Side-chain swaps in a minibinder against FliT

The target was the flagellar biosynthesis protein FliT from Enterobacterales.

Target sequence: MGNVQSEDYEDVYKLNLSLLEMAKEGKWDEFIELAEVYIITLHDIIENQPAEMMQDEKKNLSVMLSSLLENEDEITKTLKSRLDVLRKDMSSLQHGKKCSKAYSSQYTSAFH

Starting binder sequence: MEEKFKKARRILKEIKETYKKMPPTPEGEYDLASLMLELAETLKEILKDAFYYNVGDYLEENSN

In silico complex, binder last:
């Protein structure tokens, strides 16, 4: 039968894959909902981790955490790519139009 | 590690508030995506901490 810790990390990995897909498709409302579940689930798993692990368990965890890190890198790349596209779109508009309302709102929102 | 989870939850709360108020404009989407990137980077830091803390000794043994 599967290791309970391994099953927990598989669930987190599936959530993380879903987050990547939502980011690629621009489904931000679904991304936000899944991100909350992911954070809660990951936090719970890490807090309930056994203090002692067999060498085989450490190996399985290493593979799973590496997979999660790789997937988070893909999410980051997807978001950076989207930001670059938006930055270029806003720069093109800069030649013809400035967002005067945004200027006032940004100053007011900069409460420190 | 708890401080980074608190940070992630604060960023997510800000994302939710931003999305709720967001106009459908490139400027609004940029602000939202910037916060989402910040969340993703924070989650990466959490995963790195978990990796190092839970399997760091294993990796050192395999490096030999």
């Amino acid at each position: 039968m599967g290791n309970v810790q391994s099953e927990d990390y598989e669930d987190v990995y599936k959530l993380n894959l879903s987050l990547l897909e939502m980011a690629k498709e621009g489904k931000w409302d679904e991304f936000i909902e899944l991100a909350e579940v992911y954070i809660i689930t990951l936090h719970d798993i890490i807090e309930n981790q056994p203090a002692e692990m067999m060498q085989d368990e450490k190996k399985n965890l290493s593979v799973m955490l590496s997979s999660l890190l790789e997937n988070e890198d893909e999410i980051t790349k997807t978001l950076k790519s989207r930001l670059d596209v938006l930055r270029k779109d806003m720069s093109s508009l800069q030649h013809g139009k400035k967002c005067s309302k945004a200027y006032s709102s940004q100053y007011t929102s900069a409460f420190h | 590690m708890e401080e980074k989870f608190k940070k992630a939850r604060r960023i997510l709360k800000e994302i939710k508030e931003t999305y709720k108020k967001m106009p459908p404009t490139p400027e609004g989407e940029y602000d939202l995506a910037s916060l989402m990137l910040e969340l993703a980077e924070t989650l990466k830091e959490i995963l790195k901490d978990a990796f190092y803390y839970n399997v760091g000794d294993y990796l050192e043994e395999n490096s030999n």

All structures and binding effects described here were computed rather than measured.

1. K16V/F51Y was likely a wash for binding, so the starting design remained the reference, the best design so far. Binder K16 had lain against target I32 and formed a salt bridge with E36, whereas valine only grazed I32. At binder position 51, tyrosine kept the contacts with target S62 and L65, added a hydrogen bond to S62 and lost L69. The two swaps may have offset each other, or each may have mattered little.

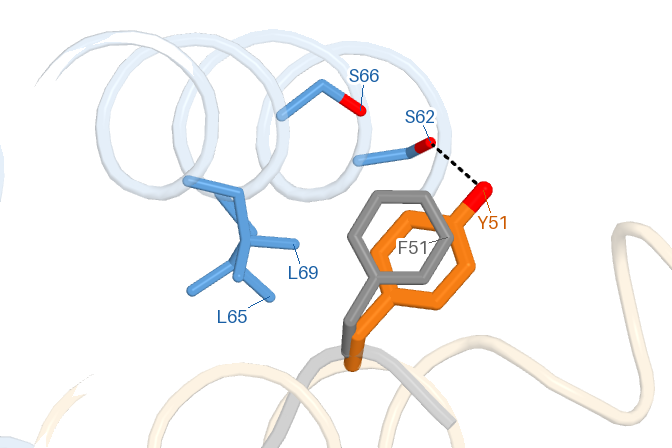
Binder swap F51Y, with the old side chain in gray, the new one in orange and target S62, L65, S66 and L69 in blue. In every panel, a dashed line is a polar contact in that particular model; the text counts only contacts that most of the models share.

2. Taken on its own, N54L was predicted to favor binding. Asparagine, late in the binder's second helix, had rested on target L61; leucine reached both L61 and I46. A polar amide is costly to bury against aliphatic groups that cannot hydrogen-bond to it, so a nonpolar side chain probably suited this patch better. Although binder L37 lost contact with target L83, the mutant became the reference.

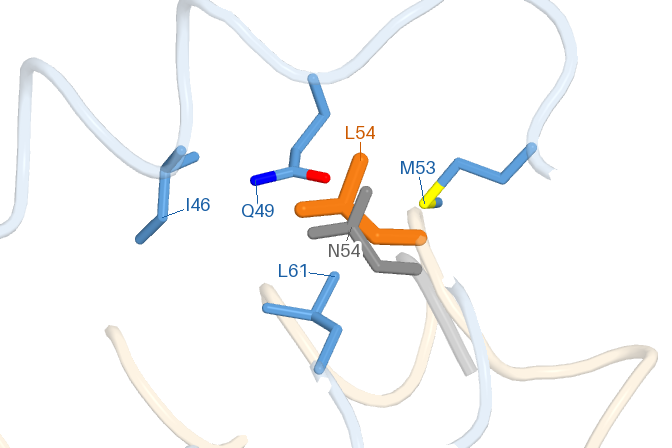
Binder swap N54L among target I46, Q49, M53 and L61.

3. Upon E29H/E61G, the complex was predicted to form about as readily, and neither swap was kept. Binder E29 had made a hydrogen bond to target W28 and a salt bridge with R82, besides lying against W28 and L86; histidine retained only L86. Glycine removed the hydrogen bond from binder E61 to target Q55, while binder Y19 gained one to target D29. The lost polar bonds may have been worth little, as is common where water competes for them.

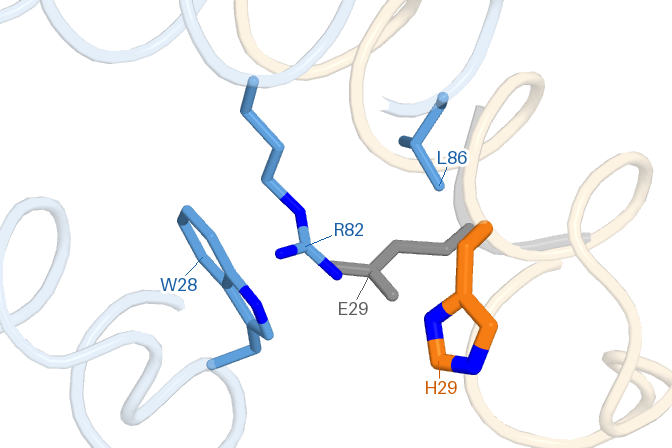
Binder swap E29H beside target W28, R82 and L86.

4. The next change was L47F, and the binder's predicted hold on the target became far looser. Leucine, in the second helix, had nestled against target L42, L68 and L69. Phenylalanine kept these neighbors and added Y38 and E72, but binder F5 lost target I39 and binder A50 lost target L65. Despite some new contacts elsewhere, the rigid ring was probably too bulky for the site and disturbed the fit around it. Leucine stayed.

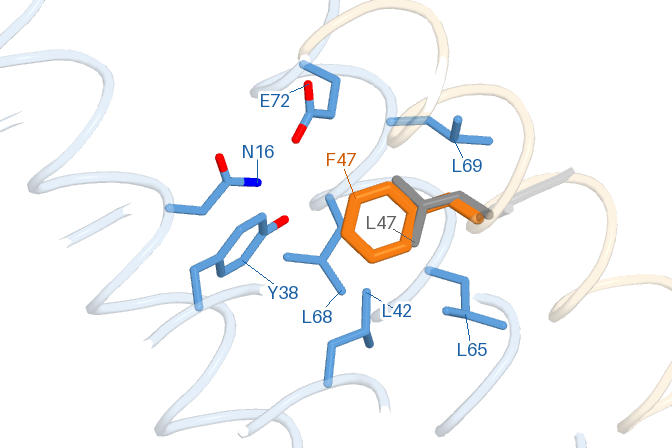
Binder swap L47F among target Y38, L42, L65, L68, L69 and E72.

5. In silico, P26S made no appreciable difference to the expected affinity, and it was set aside. Proline, at the start of the binder's second helix, had only brushed target L86 and M90, and serine was similarly tenuous against L86, D89 and M90. Binder F51 picked up target L69 without evident benefit. Such light contact at position 26 presumably left little to lose.

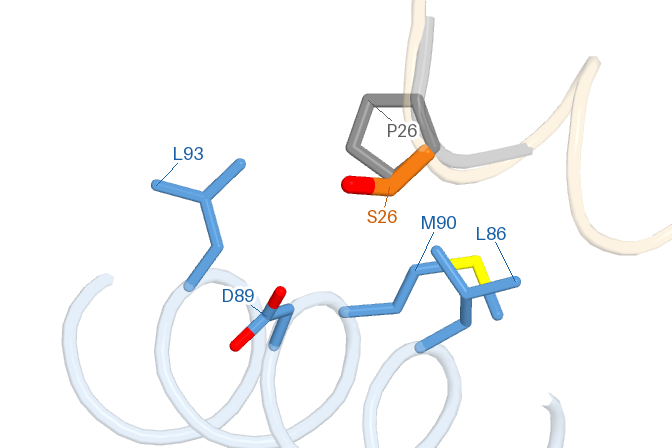
Binder swap P26S near target L86, D89, M90 and L93.

6. Against the target, the N62H mutant was predicted to perform on par with the reference, which stood. Near the binder's C-terminus, asparagine and histidine alike just skimmed target Q55. The position seemed too peripheral for the difference between an amide and an imidazole to register.

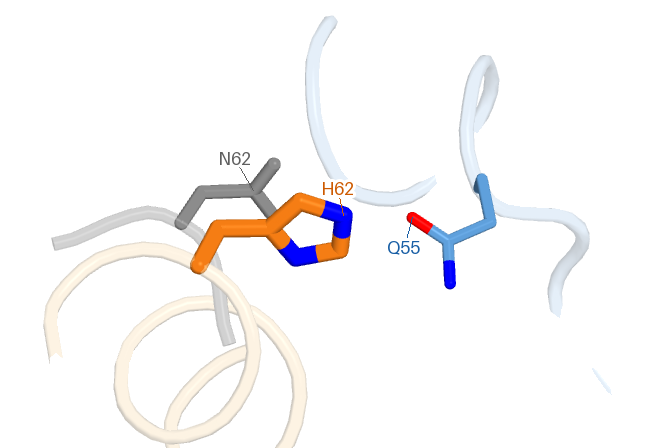
Binder swap N62H beside target Q55.

7. E29D/L47H was likely a large setback and was not kept. The shorter aspartate at binder position 29 still met target L86 but lost W28 and the salt bridge with R82. Histidine at binder position 47 hydrogen-bonded to target Y38 and reached E72, yet placed a polar ring against L42, L68 and L69. The swaps were not separated, but position 47 was the stronger suspect: a ring there had fared badly in mutant 4, while mutant 3 had tolerated the same losses at position 29.

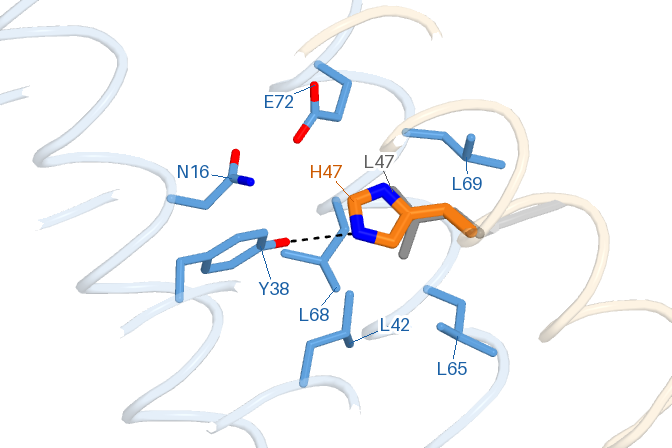
Binder swap L47H among target Y38, L42, L68, L69 and E72.

8. By itself, D57Q appeared binding-neutral in the predictions, leaving the reference unchanged. Binder D57, late in the second helix, had formed a salt bridge with target K58, and neutral glutamine found no lasting partner. The attraction between the charges may have done little more than repay the cost of drawing them out of water.

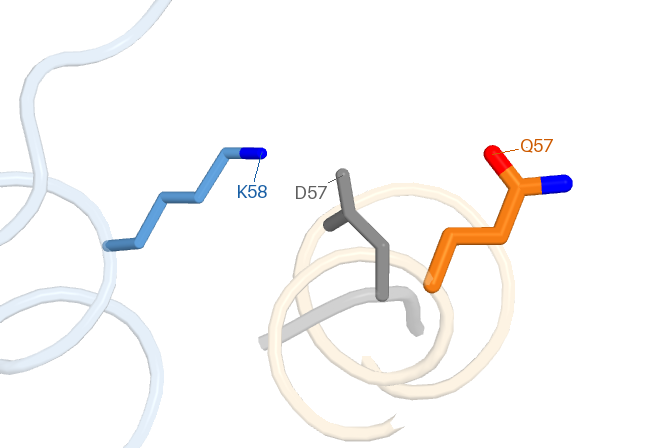
Binder swap D57Q beside target K58.

9. With L54Y, the modelled complex formed about as readily as before. Binder L54 had touched target I46 and L61. Tyrosine kept L61, extended to Q49 and M53, and hydrogen-bonded to the backbone of I46. Its ring plausibly supplied nonpolar surface much as leucine did, but the extra contacts brought no clear advantage, and leucine was retained.

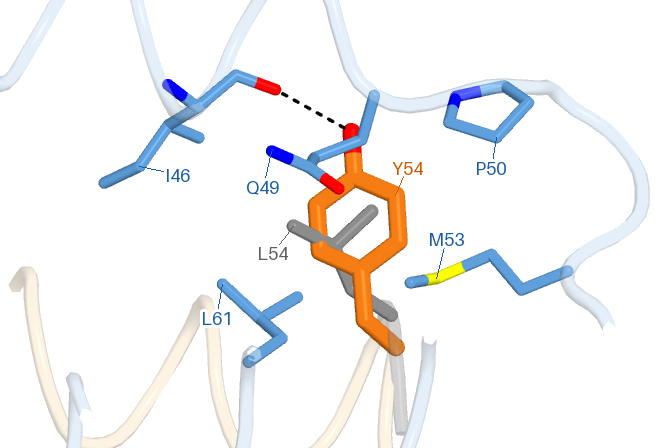
Binder swap L54Y among target I46, Q49, P50, M53 and L61.

10. The change was A33V, and its computed effect was a tighter hold on the target. Alanine, in the binder's second helix, had reached only target L83, whereas valine met W28, L79, R82 and L83. Its added methyl groups probably filled spare room in a largely hydrophobic hollow. Contacts also shifted elsewhere: binder L39 and L43 gained target I39, for example, while binder Y19 lost target W28. This mutant, carrying N54L/A33V, became the reference.

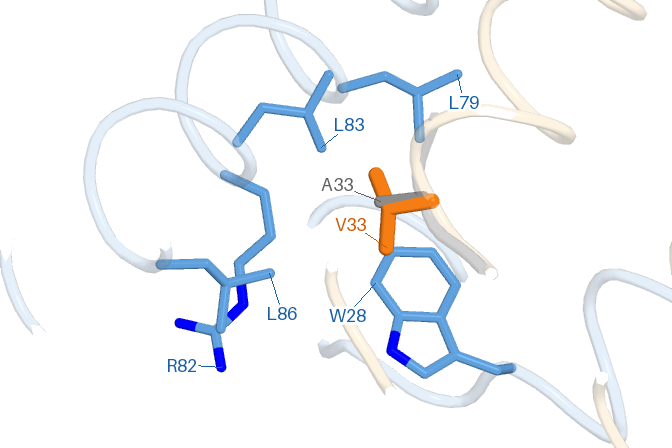
Binder swap A33V among target W28, L79, R82, L83 and L86.

11. In silico, P26I/K44N lowered the expected affinity, and both swaps were dropped. In the new reference, binder P26 lay against target L93 and Y103; isoleucine instead met L86, D89, M90 and L93. Binder K44 had stretched along target L69 and E72 and formed a salt bridge with D73, while asparagine offered only a hydrogen bond to D73. Losing both the reach and the charge of lysine was a plausible cause, though the pairing left this unresolved.

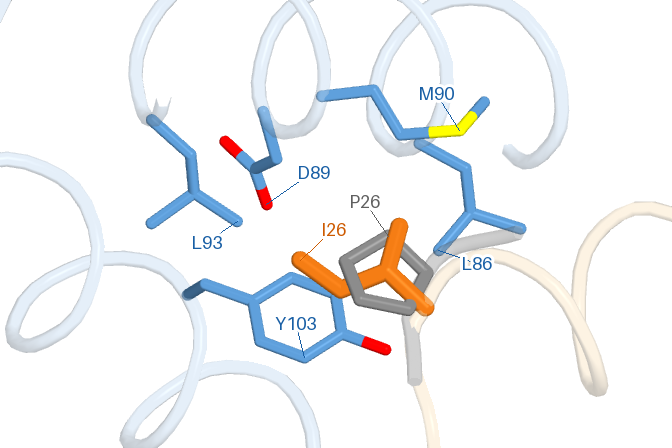
Binder swap P26I near target L86, D89, M90, L93 and Y103.

12. The L54Y/Y58W mutant was computed to perform about as well as the reference and was not adopted. Tyrosine at binder position 54 again bonded to the backbone of target I46 and added Q49 and M53 to the L61 contact. Binder Y58 had leaned on target K58 and K59, but tryptophan made no persistent contact. Since L54Y alone had been neutral earlier, the packing at position 58 probably contributed little.

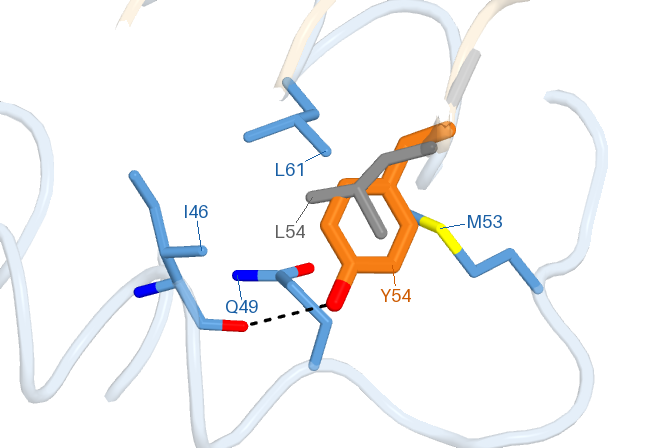
Binder swap L54Y beside target I46, Q49, M53 and L61.

13. N62H, now made on the reference containing V33, was likely a wash again and was left out. Binder N62 had no stable contact with the target, and histidine merely grazed target Q55. Binder L43 also slipped away from target I39, at no apparent cost.

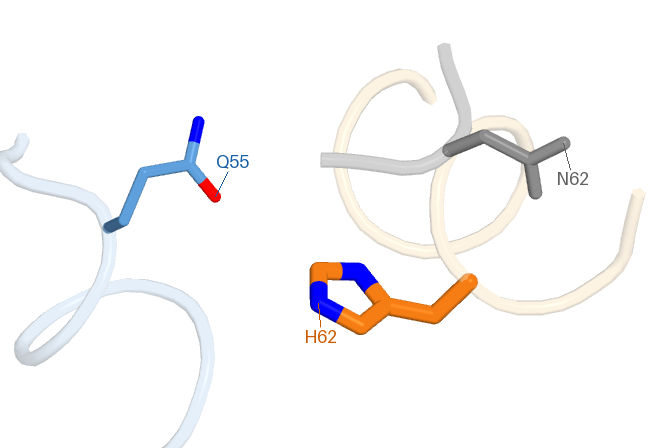
Binder swap N62H near target Q55.

14. Taken alone, L47M was predicted to disfavor binding, so leucine remained. Methionine touched the same target residues, L42, L68 and L69, and these contacts did not explain the decline. Elsewhere, binder A50 lost target L65 and binder L54 gained target Q49. A flexible, unbranched chain may have filled the site less snugly than leucine, or paid more to be held still.

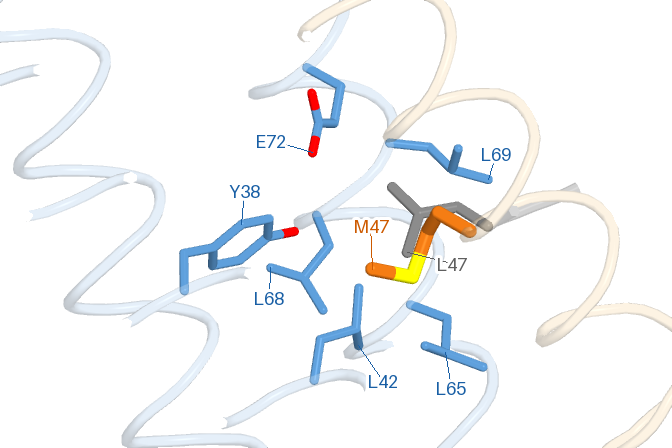
Binder swap L47M among target Y38, L42, L65, L68 and L69.

15. Upon K16F/T25M, the complex was expected to form less readily, and the reference stood. Phenylalanine in the binder's first helix gave up the salt bridge with target E36 and scarcely reached I32. In the binder's loop, methionine traded a faint contact with target Y103 for one with L93. Mutant 1 had lost the same salt bridge without a net penalty, so that loss was an incomplete explanation, and neither swap could be singled out.

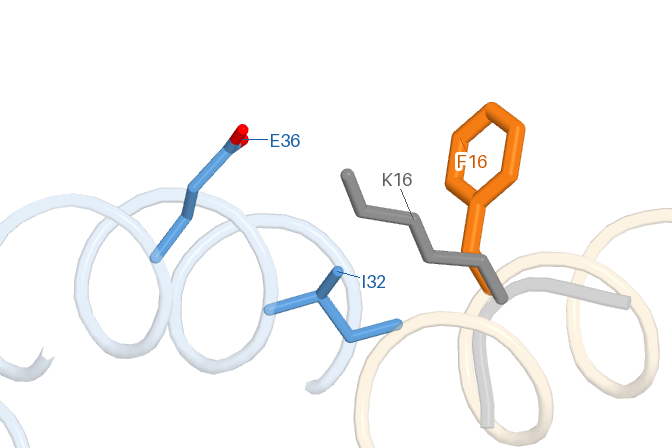
Binder swap K16F beside target I32 and E36.

16. The change was E2A; the predicted hold was neither tighter nor looser, and the swap was not carried forward. Binder E2, at the start of the first helix, had hydrogen-bonded to target H43 while sitting near the like charge of target E47. Alanine engaged neither. Removing an attraction together with a repulsion may have left the balance unchanged.

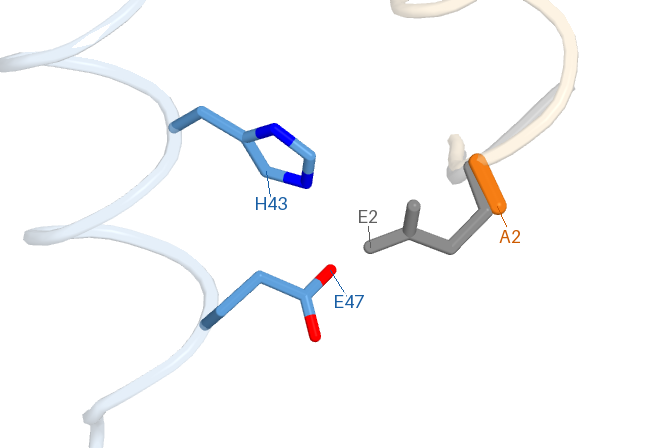
Binder swap E2A beside target H43 and E47.

17. In silico, P26D left the expected affinity essentially unaltered, and proline was kept. Aspartate exchanged the contacts of binder P26 with target L93 and Y103 for L86 and M90, and came close to the negative charge of target D89. As with serine earlier, the position seemed forgiving, perhaps because water screened the charges at this edge of the interface.

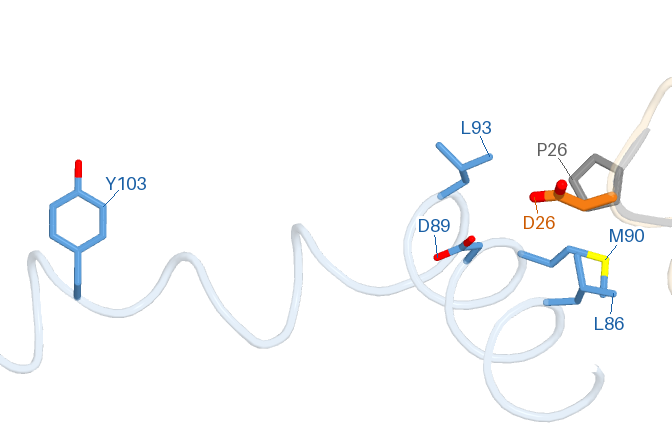
Binder swap P26D near target L86, D89, M90, L93 and Y103.

18. Against the target, the Y19R/F51L mutant was predicted to outperform the reference, and it took its place. Binder Y19, in the first helix, had rested on target D29 and I32; arginine kept I32 and formed a salt bridge with D29. Binder F51 had spanned target S62, L65, S66 and L69, whereas leucine touched only L65, with binder K48 and V55 picking up target L69 and S62, respectively. Better charge pairing, easier seating of the second helix, or both could have produced the gain.

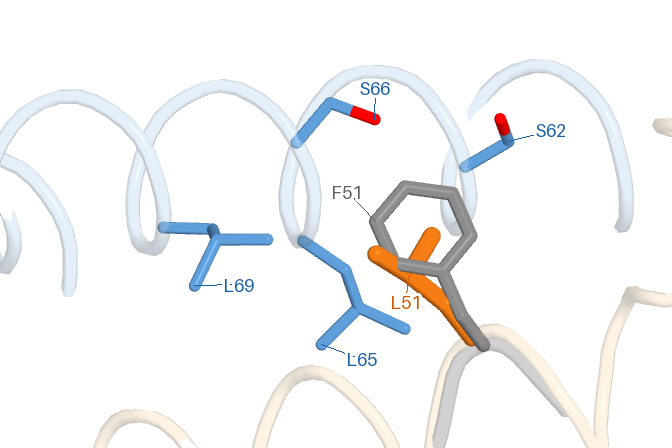
Binder swap F51L among target S62, L65, S66 and L69.

The best design overall carried Y19R/A33V/F51L/N54L. It was predicted to bind far better than the starting design, and its interface was modelled with confidence.

Final binder sequence: MEEKFKKARRILKEIKETRKKMPPTPEGEYDLVSLMLELAETLKEILKDALYYLVGDYLEENSN

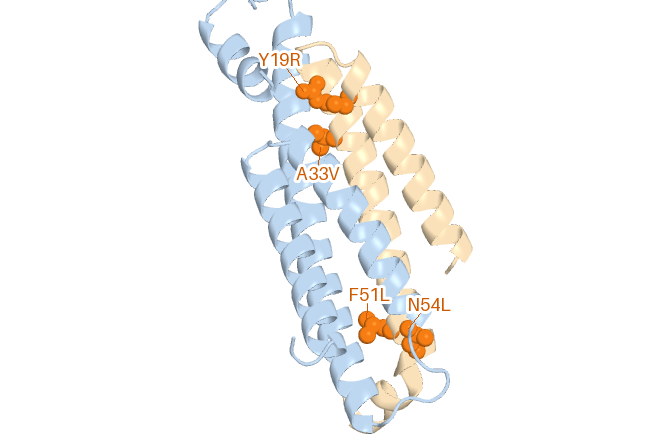
The whole final complex, with the target in pale blue, the binder in pale orange and the side chains that differ from the start as orange spheres.

The predictions favored a binder whose long second helix laid well-sized nonpolar side chains along the target's helices. Binder position 47 was the most demanding of those varied, preferring leucine against target L42, L68 and L69. Binder position 33 did better with valine than alanine beside target W28, L79 and L83, and binder position 54 with leucine or tyrosine than asparagine beside target L61. Binder F5, Y30, M36 and L37 also packed broadly against the target, but were never varied.

Around this core, the favored design set binder K16, R19 and K44 opposite the acidic target residues E36, D29 and D73, and had leucine at position 51, although the evidence for all of these came from paired swaps. The predictions argued against phenylalanine or methionine at binder position 47 and, less certainly, against histidine there or a short neutral residue at 44. Single swaps at peripheral binder positions 2, 26, 57 and 62 offered little, and added contacts seemed to help only where the side chain suited the shape and polarity of its site.